The target was an acyl carrier protein from Micromonosporaceae.

Target sequence: MPQETSAARLRALAAEVFEVQPEEVTDRASFYEDLGVDSLQKVELVVRIERQLGVKLTDDEAAGMRDIGDAFAVLRSRGLSVGP

Starting antibody Fv, numbered sequentially along each chain: VH: QVQLVQSGAEVKKPGASVKVSCKASGYTFSKNFIHWVRQAPGQGLEWMGYILLTLGGAKYNEKFRGKATMTSDTSASTAYMELSSLRSDDTAVYYCARYNEDSEAFAYWGQGTTVTVSS VL: DIVMTQSPSTLSASVGDRVTITCKASQDINNFLAWYQQKPGKAPKLLISDAGKPQSGVPSRFSGSGSGTEFTLTISSLQPDDFATYFCQQDFGIHETFGQGTKLEIK

Folding the sequences together gives this model.
Amino acid sequence: MPQETSAARLRALAAEVFEVQPEEVTDRASFYEDLGVDSLQKVELVVRIERQLGVKLTDDEAAGMRDIGDAFAVLRSRGLSVGP
Amino acid sequence: QVQLVQSGAEVKKPGASVKVSCKASGYTFSKNFIHWVRQAPGQGLEWMGYILLTLGGAKYNEKFRGKATMTSDTSASTAYMELSSLRSDDTAVYYCARYNEDSEAFAYWGQGTTVTVSS
Amino acid sequence: DIVMTQSPSTLSASVGDRVTITCKASQDINNFLAWYQQKPGKAPKLLISDAGKPQSGVPSRFSGSGSGTEFTLTISSLQPDDFATYFCQQDFGIHETFGQGTKLEIK
């Protein structure tokens, strides 16, 4: 079955992994430049997304996630439902 | 077959340090996290943190920040955990563990390394 | 951190009994819960993942159920090999946490 999620839930997960407030994780806030995320934290987010949504992201998809909006787009391209 | 093999038991005096190793063998997953879990005598399991072997970056349970230092030797597929300034309440069995790549829980465990701290 | 609370802490039972061990999470963890069996001097052994998915080679008498905040491990007909300590573990948050354990003893 395809997993379903929400933008708010994914934003909260990213905020927890990145140790920032959920309000800081806007769609276009760059993980590296705006949020100060390092490579390990990005890998942690990818792993948590994969586990919680039952998907396995390619290296290109993971590398191409520069902000949470990119994550929404990748998940939607995989057929997952990402609500508000 | 994925297998985790740990270094042998250690007996230490308070104030010393100890370094435990965990060698991974078998199929290597794309995200190769090694987790560390401790179990004090007669007590439950306590997650200490993990290290990503490919990058060497570590994430610590805050309780163990400053006590534990996790490092790796990627070429040897080995994770290390060093415990510093040992106290008697650091006496425990220390396990390394990893998720399956399909990734539901700790499917693979080392045999455990008993660290005994006594004066 | 997500606190996992198991009950009971100790359970006495006889071969052939049906036993149930409960694990409660301090917040909704969906189905991201695992059960482990541990015998003295041995590493934990994964029995159940995703609340109810048995691992390969685990006897069918072991089953898991639950979602959200309350989960159970059931052993339908207890065997001599099943006397051990059982732990639940959540993998929903970034910090893994375990229940305190349930020791299953022979009556």
């Amino acid at each position: 079955m395809p997993q379903e999620t929400s933008a708010a839930r994914l934003r909260a997960l990213a905020a927890e992994v990145f140790e920032v407030q959920p309000e800081e994780v806007t769609d276009r806030a760059s993980f590296y430049e705006d949020l100060g995320v390092d490579s390990l934290q990005k890998v942690e987010l990818v792993v948590r997304i994969e586990r919680q949504l039952g998907v396995k992201l390619t290296d290109d998809e993971a590398a191409g996630m520069r902000d949470i909006g990119d994550a929404f787009a990748v998940l939607r391209s995989r057929g997952l439902s990402v609500g508000p | 077959q994925v297998q985790l093999v740990q270094s042998g038991a250690e007996v230490k005096k308070p104030g010393a340090s100890v370094k435990v190793s965990c060698k991974a063998s078998g199929y290597t997953f794309s995200k190769n996290f090694i987790h560390w879990v401790r179990q004090a005598p007669g007590q439950g399991l306590e997650w200490m943190g993990y290290i990503l072997l490919t990058l060497g970056g570590a994430k610590y349970n805050e309780k163990f920040r400053g006590k534990a230092t996790m490092t790796s030797d990627t070429s040897a597929s080995t994770a290390y955990m060093e415990l510093s300034s040992l106290r008697s309440d650091d006496t425990a069995v220390y396990y390394c563990a990893r998720y399956n790549e399909d990734s539901e829980a700790f499917a693979y465990w080392g045999q455990g390394t008993t660290v005994t701290v006594s004066s | 951190d997500i606190v996992m609370t198991q009950s009971p802490s100790t359970l006495s039972a006889s071969v052939g009994d049906r036993v149930t061990i409960t694990c409660k999470a301090s917040q909704d963890i969906n189905n991201f819960l695992a059960w482990y069996q541990q015998k003295p001097g041995k590493a934990p052994k994964l029995l159940i993942s995703d609340a109810g998915k048995p691992q390969s080679g685990v006897p069918s008498r072991f089953s898991g159920s639950g979602s959200g905040t309350e989960f159970t491990l059931t052993i339908s007909s207890l065997q001599p090999d099943d006397f051990a300590t059982y732990f639940c573990q959540q993998d929903f948050g970034i910090h893994e946490t375990f229940g305190q354990g349930t020791k299953l003893e022979i009556k």

Every structure and every effect on binding described here was computed rather than measured.

Trial 1 made the heavy-chain swap L52I in CDR-H2, moving a side-chain branch nearer the backbone. The starting design, which served as the parent, could not be placed reliably on the target, so its contacts were unknown. Predicted affinity decreased, and the variant's equally uncertain placement offered no explanation.

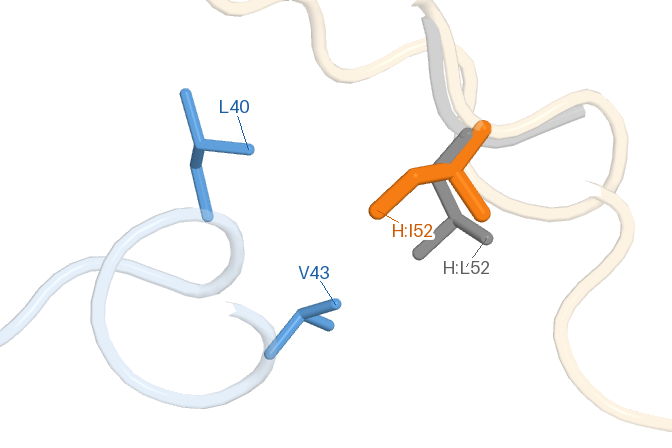
Heavy-chain L52I is shown near target Leu40 and Val43, with the parent overlaid on the new pose, the old side chain gray, the new one orange and target residues blue. Here and below, any dashes link polar atoms that lie close in one sampled model; only those that persist from model to model count as bonds in the text.

Trial 2 exchanged a short acid in CDR-L3 for a large phenol with light-chain D91Y. This lowered predicted affinity. No dependable pose emerged, and either the lost charge or the added bulk could have been responsible.

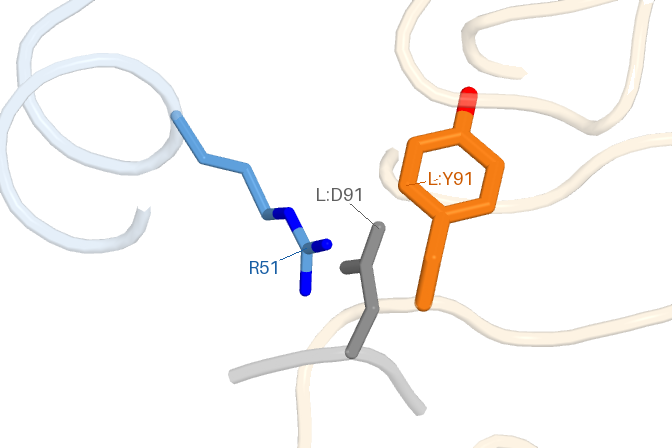
Light-chain D91Y is shown beside target Arg51.

In trial 3, light-chain F32H put a smaller, more polar ring into CDR-L1. Predicted affinity fell. The position may have preferred a broader hydrophobic face, though there were no reliable contacts to confirm it.

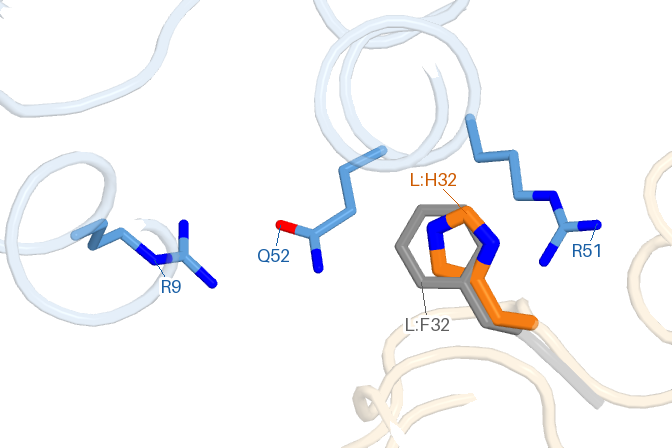
Light-chain F32H appears with target Arg9, Arg51 and Gln52.

Trial 4 combined heavy-chain K59F in CDR-H2, heavy-chain Y99D in CDR-H3 and light-chain I94W in CDR-L3, redistributing aromatic bulk and making the binder more negative. Predicted affinity decreased. The pose stayed unresolved, and no single swap could be blamed.

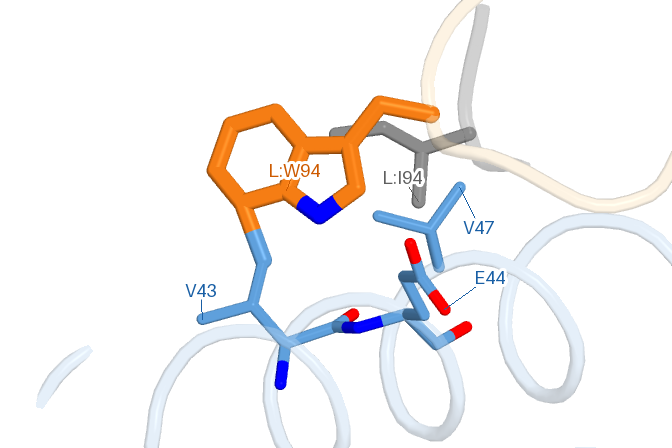
Light-chain I94W is drawn near target Val43, Glu44 and Val47, with the parent superimposed.

Trial 5 placed a bulky indole in CDR-H2 through heavy-chain L52W. The result was a decrease in predicted affinity, again without a trustworthy pose. Since isoleucine and tryptophan both trailed leucine, shape probably mattered here beyond hydrophobicity alone.

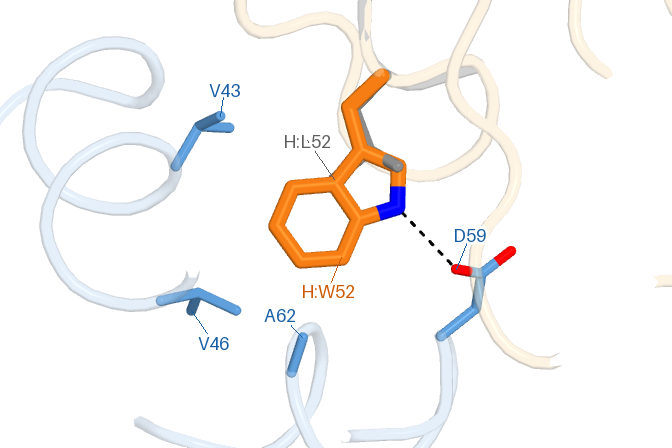
Heavy-chain L52W is shown as an overlay near target Val43, Val46, Asp59 and Ala62.

Trial 6 enlarged a methyl group in CDR-H2 to an indole with heavy-chain A58W. Predicted affinity dropped, and the model was too uncertain to say where the ring lay.

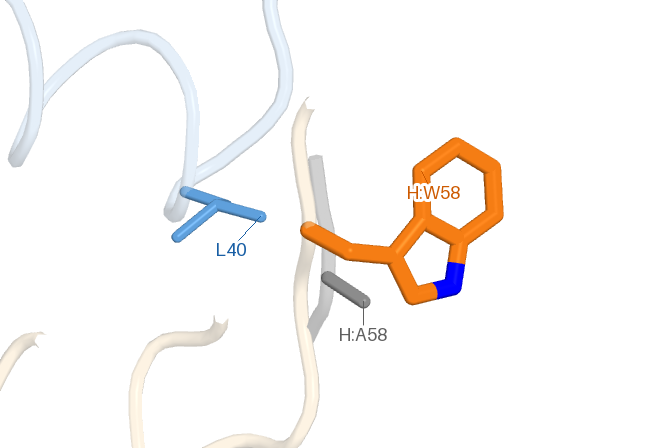
Heavy-chain A58W appears beside target Leu40.

Trial 7 removed a CDR-H2 hydroxyl with heavy-chain Y50F, put an acid into CDR-H3 with heavy-chain Y99E and added a CDR-L3 ring with light-chain I94F. Together they decreased predicted affinity. Like trial 4, this paired an acid at heavy-chain 99 with an aromatic at light-chain 94, but neither trial isolated the cause.

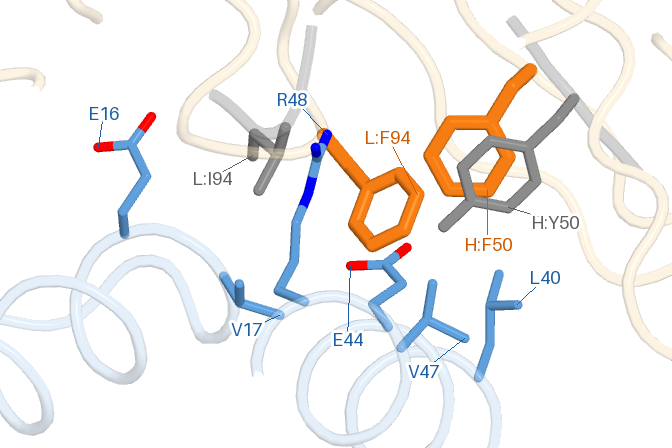
Light-chain I94F and heavy-chain Y50F are shown with target Glu16, Val17, Leu40, Glu44, Val47 and Arg48.

Trial 8 gave CDR-H2 a medium-sized aliphatic side chain through heavy-chain A58L. Predicted affinity declined, with the placement still unsettled. Both larger replacements had fared worse than alanine, which suggested that a small residue suited this part of the loop.

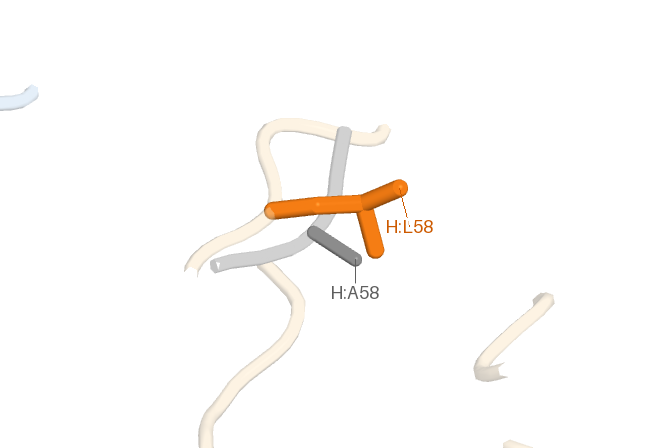
Heavy-chain A58L is shown as an overlay, with no target residue near enough to draw.

Trial 9 made the light-chain swaps F32V in CDR-L1 and G93A and I94F in CDR-L3. A decrease in predicted affinity followed. Losing the Phe32 ring, restricting the glycine backbone or enlarging Ile94 could each have contributed, and no credible pose distinguished them.

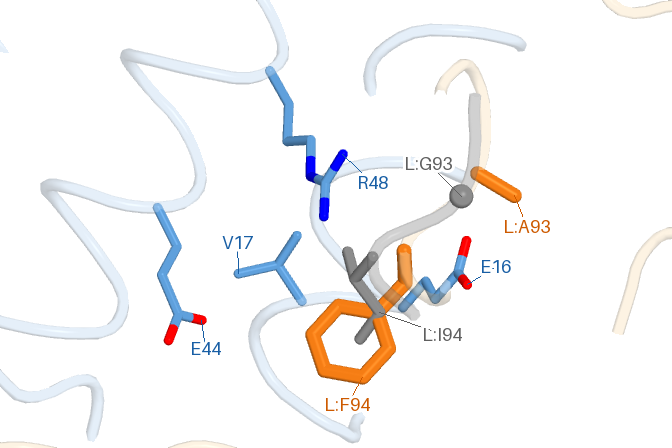
Light-chain I94F and G93A appear with target Glu16, Val17, Glu44 and Arg48.

Trial 10 joined heavy-chain K31R in CDR-H1, heavy-chain A105I in CDR-H3 and light-chain F32Y in CDR-L1. Predicted affinity was essentially unchanged, so the parent stayed. The pose remained uncertain. Keeping a positive charge and an aromatic ring may have made the set tolerable, although opposing effects could also have cancelled.

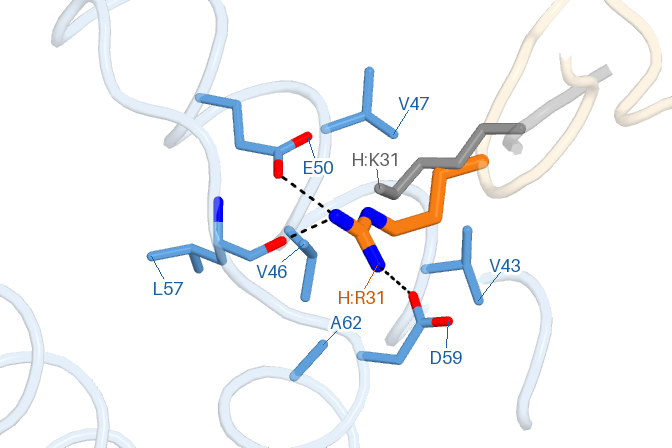
Heavy-chain K31R is shown among target residues including Val43, Val46, Val47 and Glu50.

Trial 11 replaced a small CDR-H3 side chain with a phenol, heavy-chain A105Y. Predicted affinity held about level, and the swap was not kept. The position seemed to accept bulk without settling the pose.

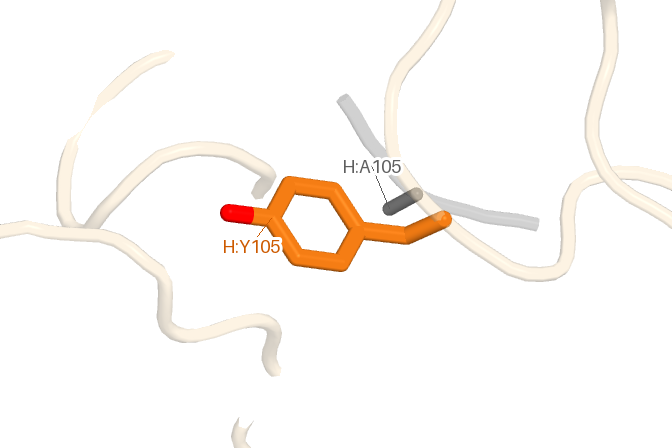
Heavy-chain A105Y is shown with no target residue within drawing distance.

Trial 12 reversed a CDR-H2 charge with heavy-chain K59E and removed rings from CDR-L1 and CDR-L3 with light-chain F32R and F92L. Predicted affinity went down. Without reliable contacts, the charge changes could not be separated from the loss of aromatic surface.

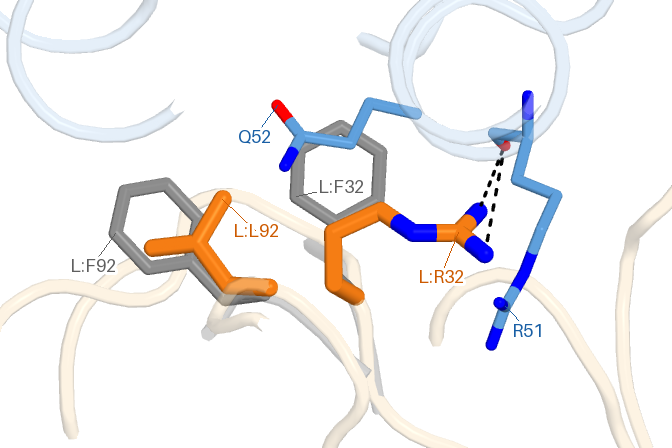
Light-chain F32R and F92L are drawn near target Arg51 and Gln52, with the parent superimposed.

Trial 13 traded a CDR-H3 acid for an indole with heavy-chain E101W, while light-chain F32D and F92E turned rings into acids. The combination reduced predicted affinity and left the pose unresolved. Every variant lacking phenylalanine or tyrosine at light-chain 32 had lost ground, though only F32H had been tried alone.

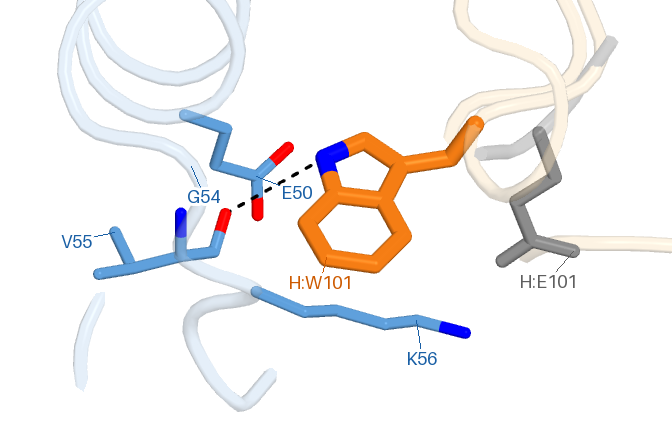
Heavy-chain E101W appears with target Glu50, Gly54, Val55 and Lys56.

Trial 14 made heavy-chain E104T in CDR-H3, replacing an acid whose contacts were unknown with a short, neutral side chain. Predicted affinity increased, and this variant became the parent. The binder now took a credible pose, with Thr104 lightly brushing Val47, Arg48 and Arg51 on a target helix. Those contacts alone did not explain the gain, and an acid might have seemed well suited to the nearby arginines. Possibly glutamate was too long or too costly to bury there, or the branched threonine favored a better loop shape.

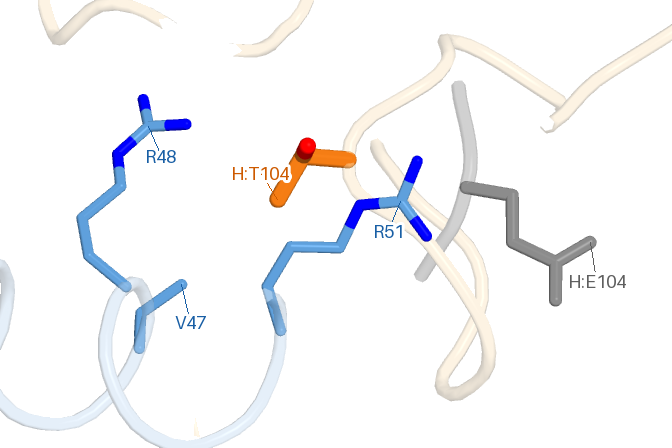
Heavy-chain E104T is shown as an overlay near target Val47, Arg48 and Arg51.

Trial 15 added a hydroxyl in CDR-L3 with light-chain F92Y. In the parent, Phe92 only grazed target Arg48 and Gln52. There was no appreciable change in predicted affinity, and phenylalanine was retained. Tyr92 made a backbone hydrogen bond with target Gln52, but the extra hydroxyl apparently added little.

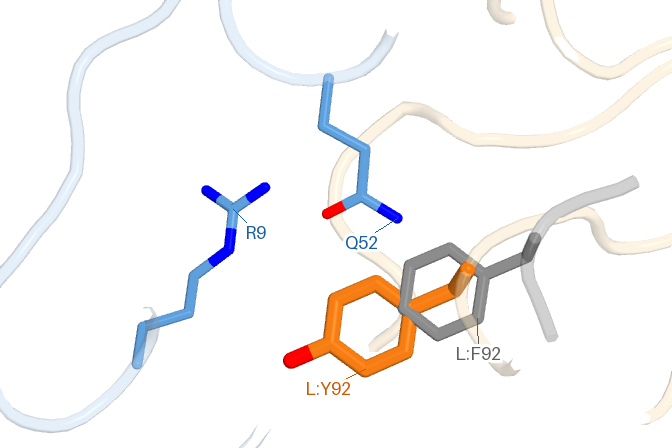
Light-chain F92Y appears beside target Arg9 and Gln52.

Trial 16 made light-chain I94Y in CDR-L3, where Ile94 rested against target Glu16, Val17 and Glu44. Predicted affinity decreased sharply, and the swap was discarded. The binder could no longer be placed with confidence. A long, rigid phenol probably did not fit where the compact isoleucine sat, a reading consistent with the earlier combinations carrying tryptophan or phenylalanine here.

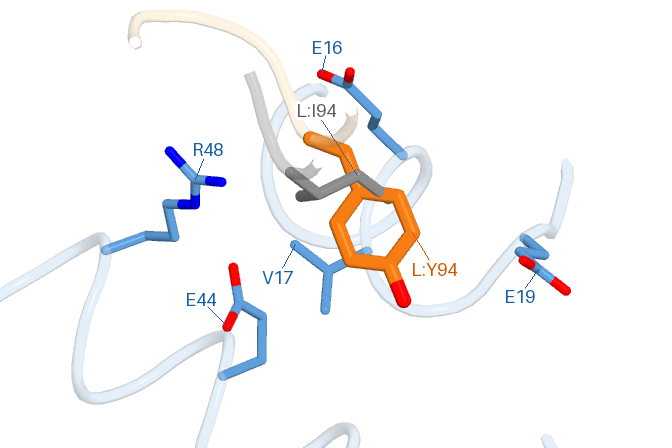
Light-chain I94Y is shown with target Glu16, Val17, Glu19, Glu44 and Arg48.

Trial 17 combined heavy-chain K31R and A105I with light-chain N31I in CDR-L1. Heavy-chain Lys31 had lain against target Val43 and Val47 and formed a salt bridge with Glu50, whereas heavy-chain Ala105 and light-chain Asn31 had no consistent target contact. Predicted affinity rose, and all three swaps passed into the parent.

Heavy-chain Arg31 kept the Glu50 salt bridge and the packing against Val43. Heavy-chain Ile105 just reached target Arg51, and light-chain Ile31 skimmed target Met1. Elsewhere, a backbone hydrogen bond with target Arg48 shifted from light-chain Asp91 to Ile94. Extra hydrophobic surface at the rim may have helped, but no swap could be credited alone. The same heavy-chain pair had appeared in the neutral trial 10, with a different parent and a different light-chain swap.

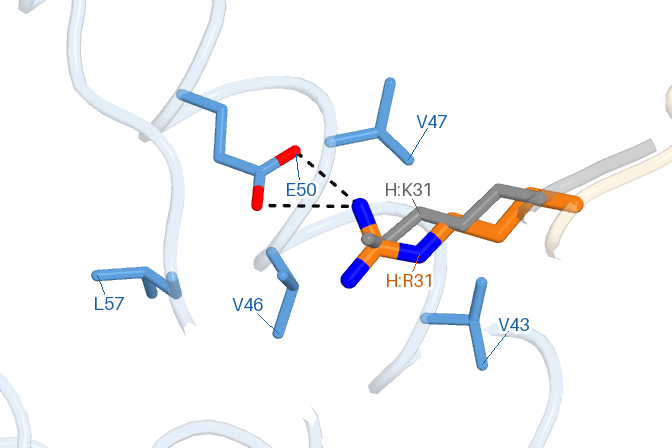
Heavy-chain K31R is drawn with target Val43, Val46, Val47, Glu50 and Leu57.

Trial 18 made light-chain E96Y in CDR-L3, where Glu96 formed a salt bridge with target Arg48. Predicted affinity increased, and the swap was kept. Tyr96 both hydrogen-bonded to Arg48 and packed against it, and light-chain Asp91 regained its backbone hydrogen bond with that arginine. Tyrosine probably outdid the charge pair because it supplied a polar partner and a broad packing surface without the cost of stripping water from a carboxylate.

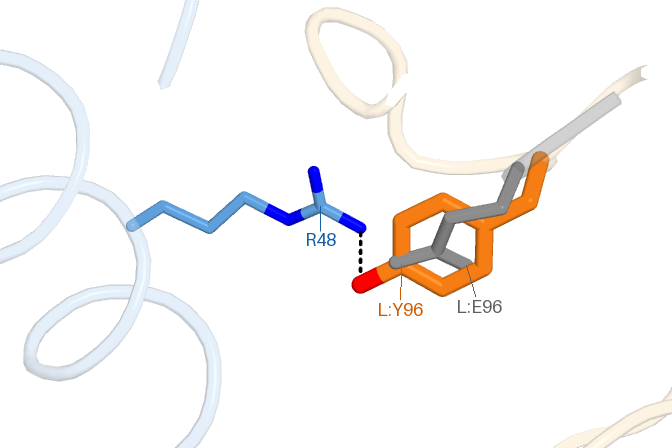
Light-chain E96Y is shown beside target Arg48.

The best design came from trial 18 and carried heavy-chain K31R, E104T and A105I with light-chain N31I and E96Y. Its predicted affinity was far above that of the start, although its modelled interface was only moderately certain.

Final sequence: VH: QVQLVQSGAEVKKPGASVKVSCKASGYTFSRNFIHWVRQAPGQGLEWMGYILLTLGGAKYNEKFRGKATMTSDTSASTAYMELSSLRSDDTAVYYCARYNEDSTIFAYWGQGTTVTVSS VL: DIVMTQSPSTLSASVGDRVTITCKASQDINIFLAWYQQKPGKAPKLLISDAGKPQSGVPSRFSGSGSGTEFTLTISSLQPDDFATYFCQQDFGIHYTFGQGTKLEIK

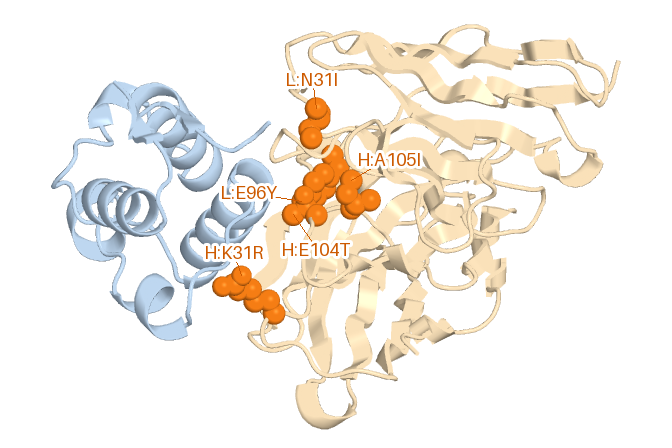
The whole final complex is shown with the target pale blue, the binder pale orange and side chains that differ from the start as orange spheres.

The predictions favored a binder that covered the target's helical surface from Leu40 to Gln52, especially Arg48 and Arg51. Target Arg48 was best served by a tyrosine at light-chain 96, supported by backbone hydrogen bonds involving light-chain Asp91 and Gly93. A compact light-chain Ile94 fitted against it and against target Glu16 and Val17. Target Arg51 took salt bridges from light-chain Asp50 and Asp91, with packing from light-chain Phe32 and the small, neutral heavy-chain Ser103 and Thr104. The aromatic light-chain Phe32 and Phe92 covered target Gln52.

The target's hydrophobic patch was met by heavy-chain Phe33 and Arg31 on Val43 and Val47, and by heavy-chain Tyr50 and Leu52 on Leu40. Around it, heavy-chain Arg31, Lys59 and Glu101 paired with target Glu50, Glu44 and Lys56 respectively, although Arg31 also lay near the like-charged Lys56. Heavy-chain Tyr50 added a hydrogen bond to target Glu44. Many of these roles rested on the final model and were never tested by a single swap.

The predictions disfavored aromatics at light-chain 94, tyrosine in place of light-chain Asp91, loss of the six-membered ring at light-chain 32, larger residues at heavy-chain 58 and either replacement tried for heavy-chain Leu52. Nor did they reward every acid near the target's arginines: at heavy-chain 104 and light-chain 96, they favored a neutral, hydroxyl-bearing side chain over glutamate.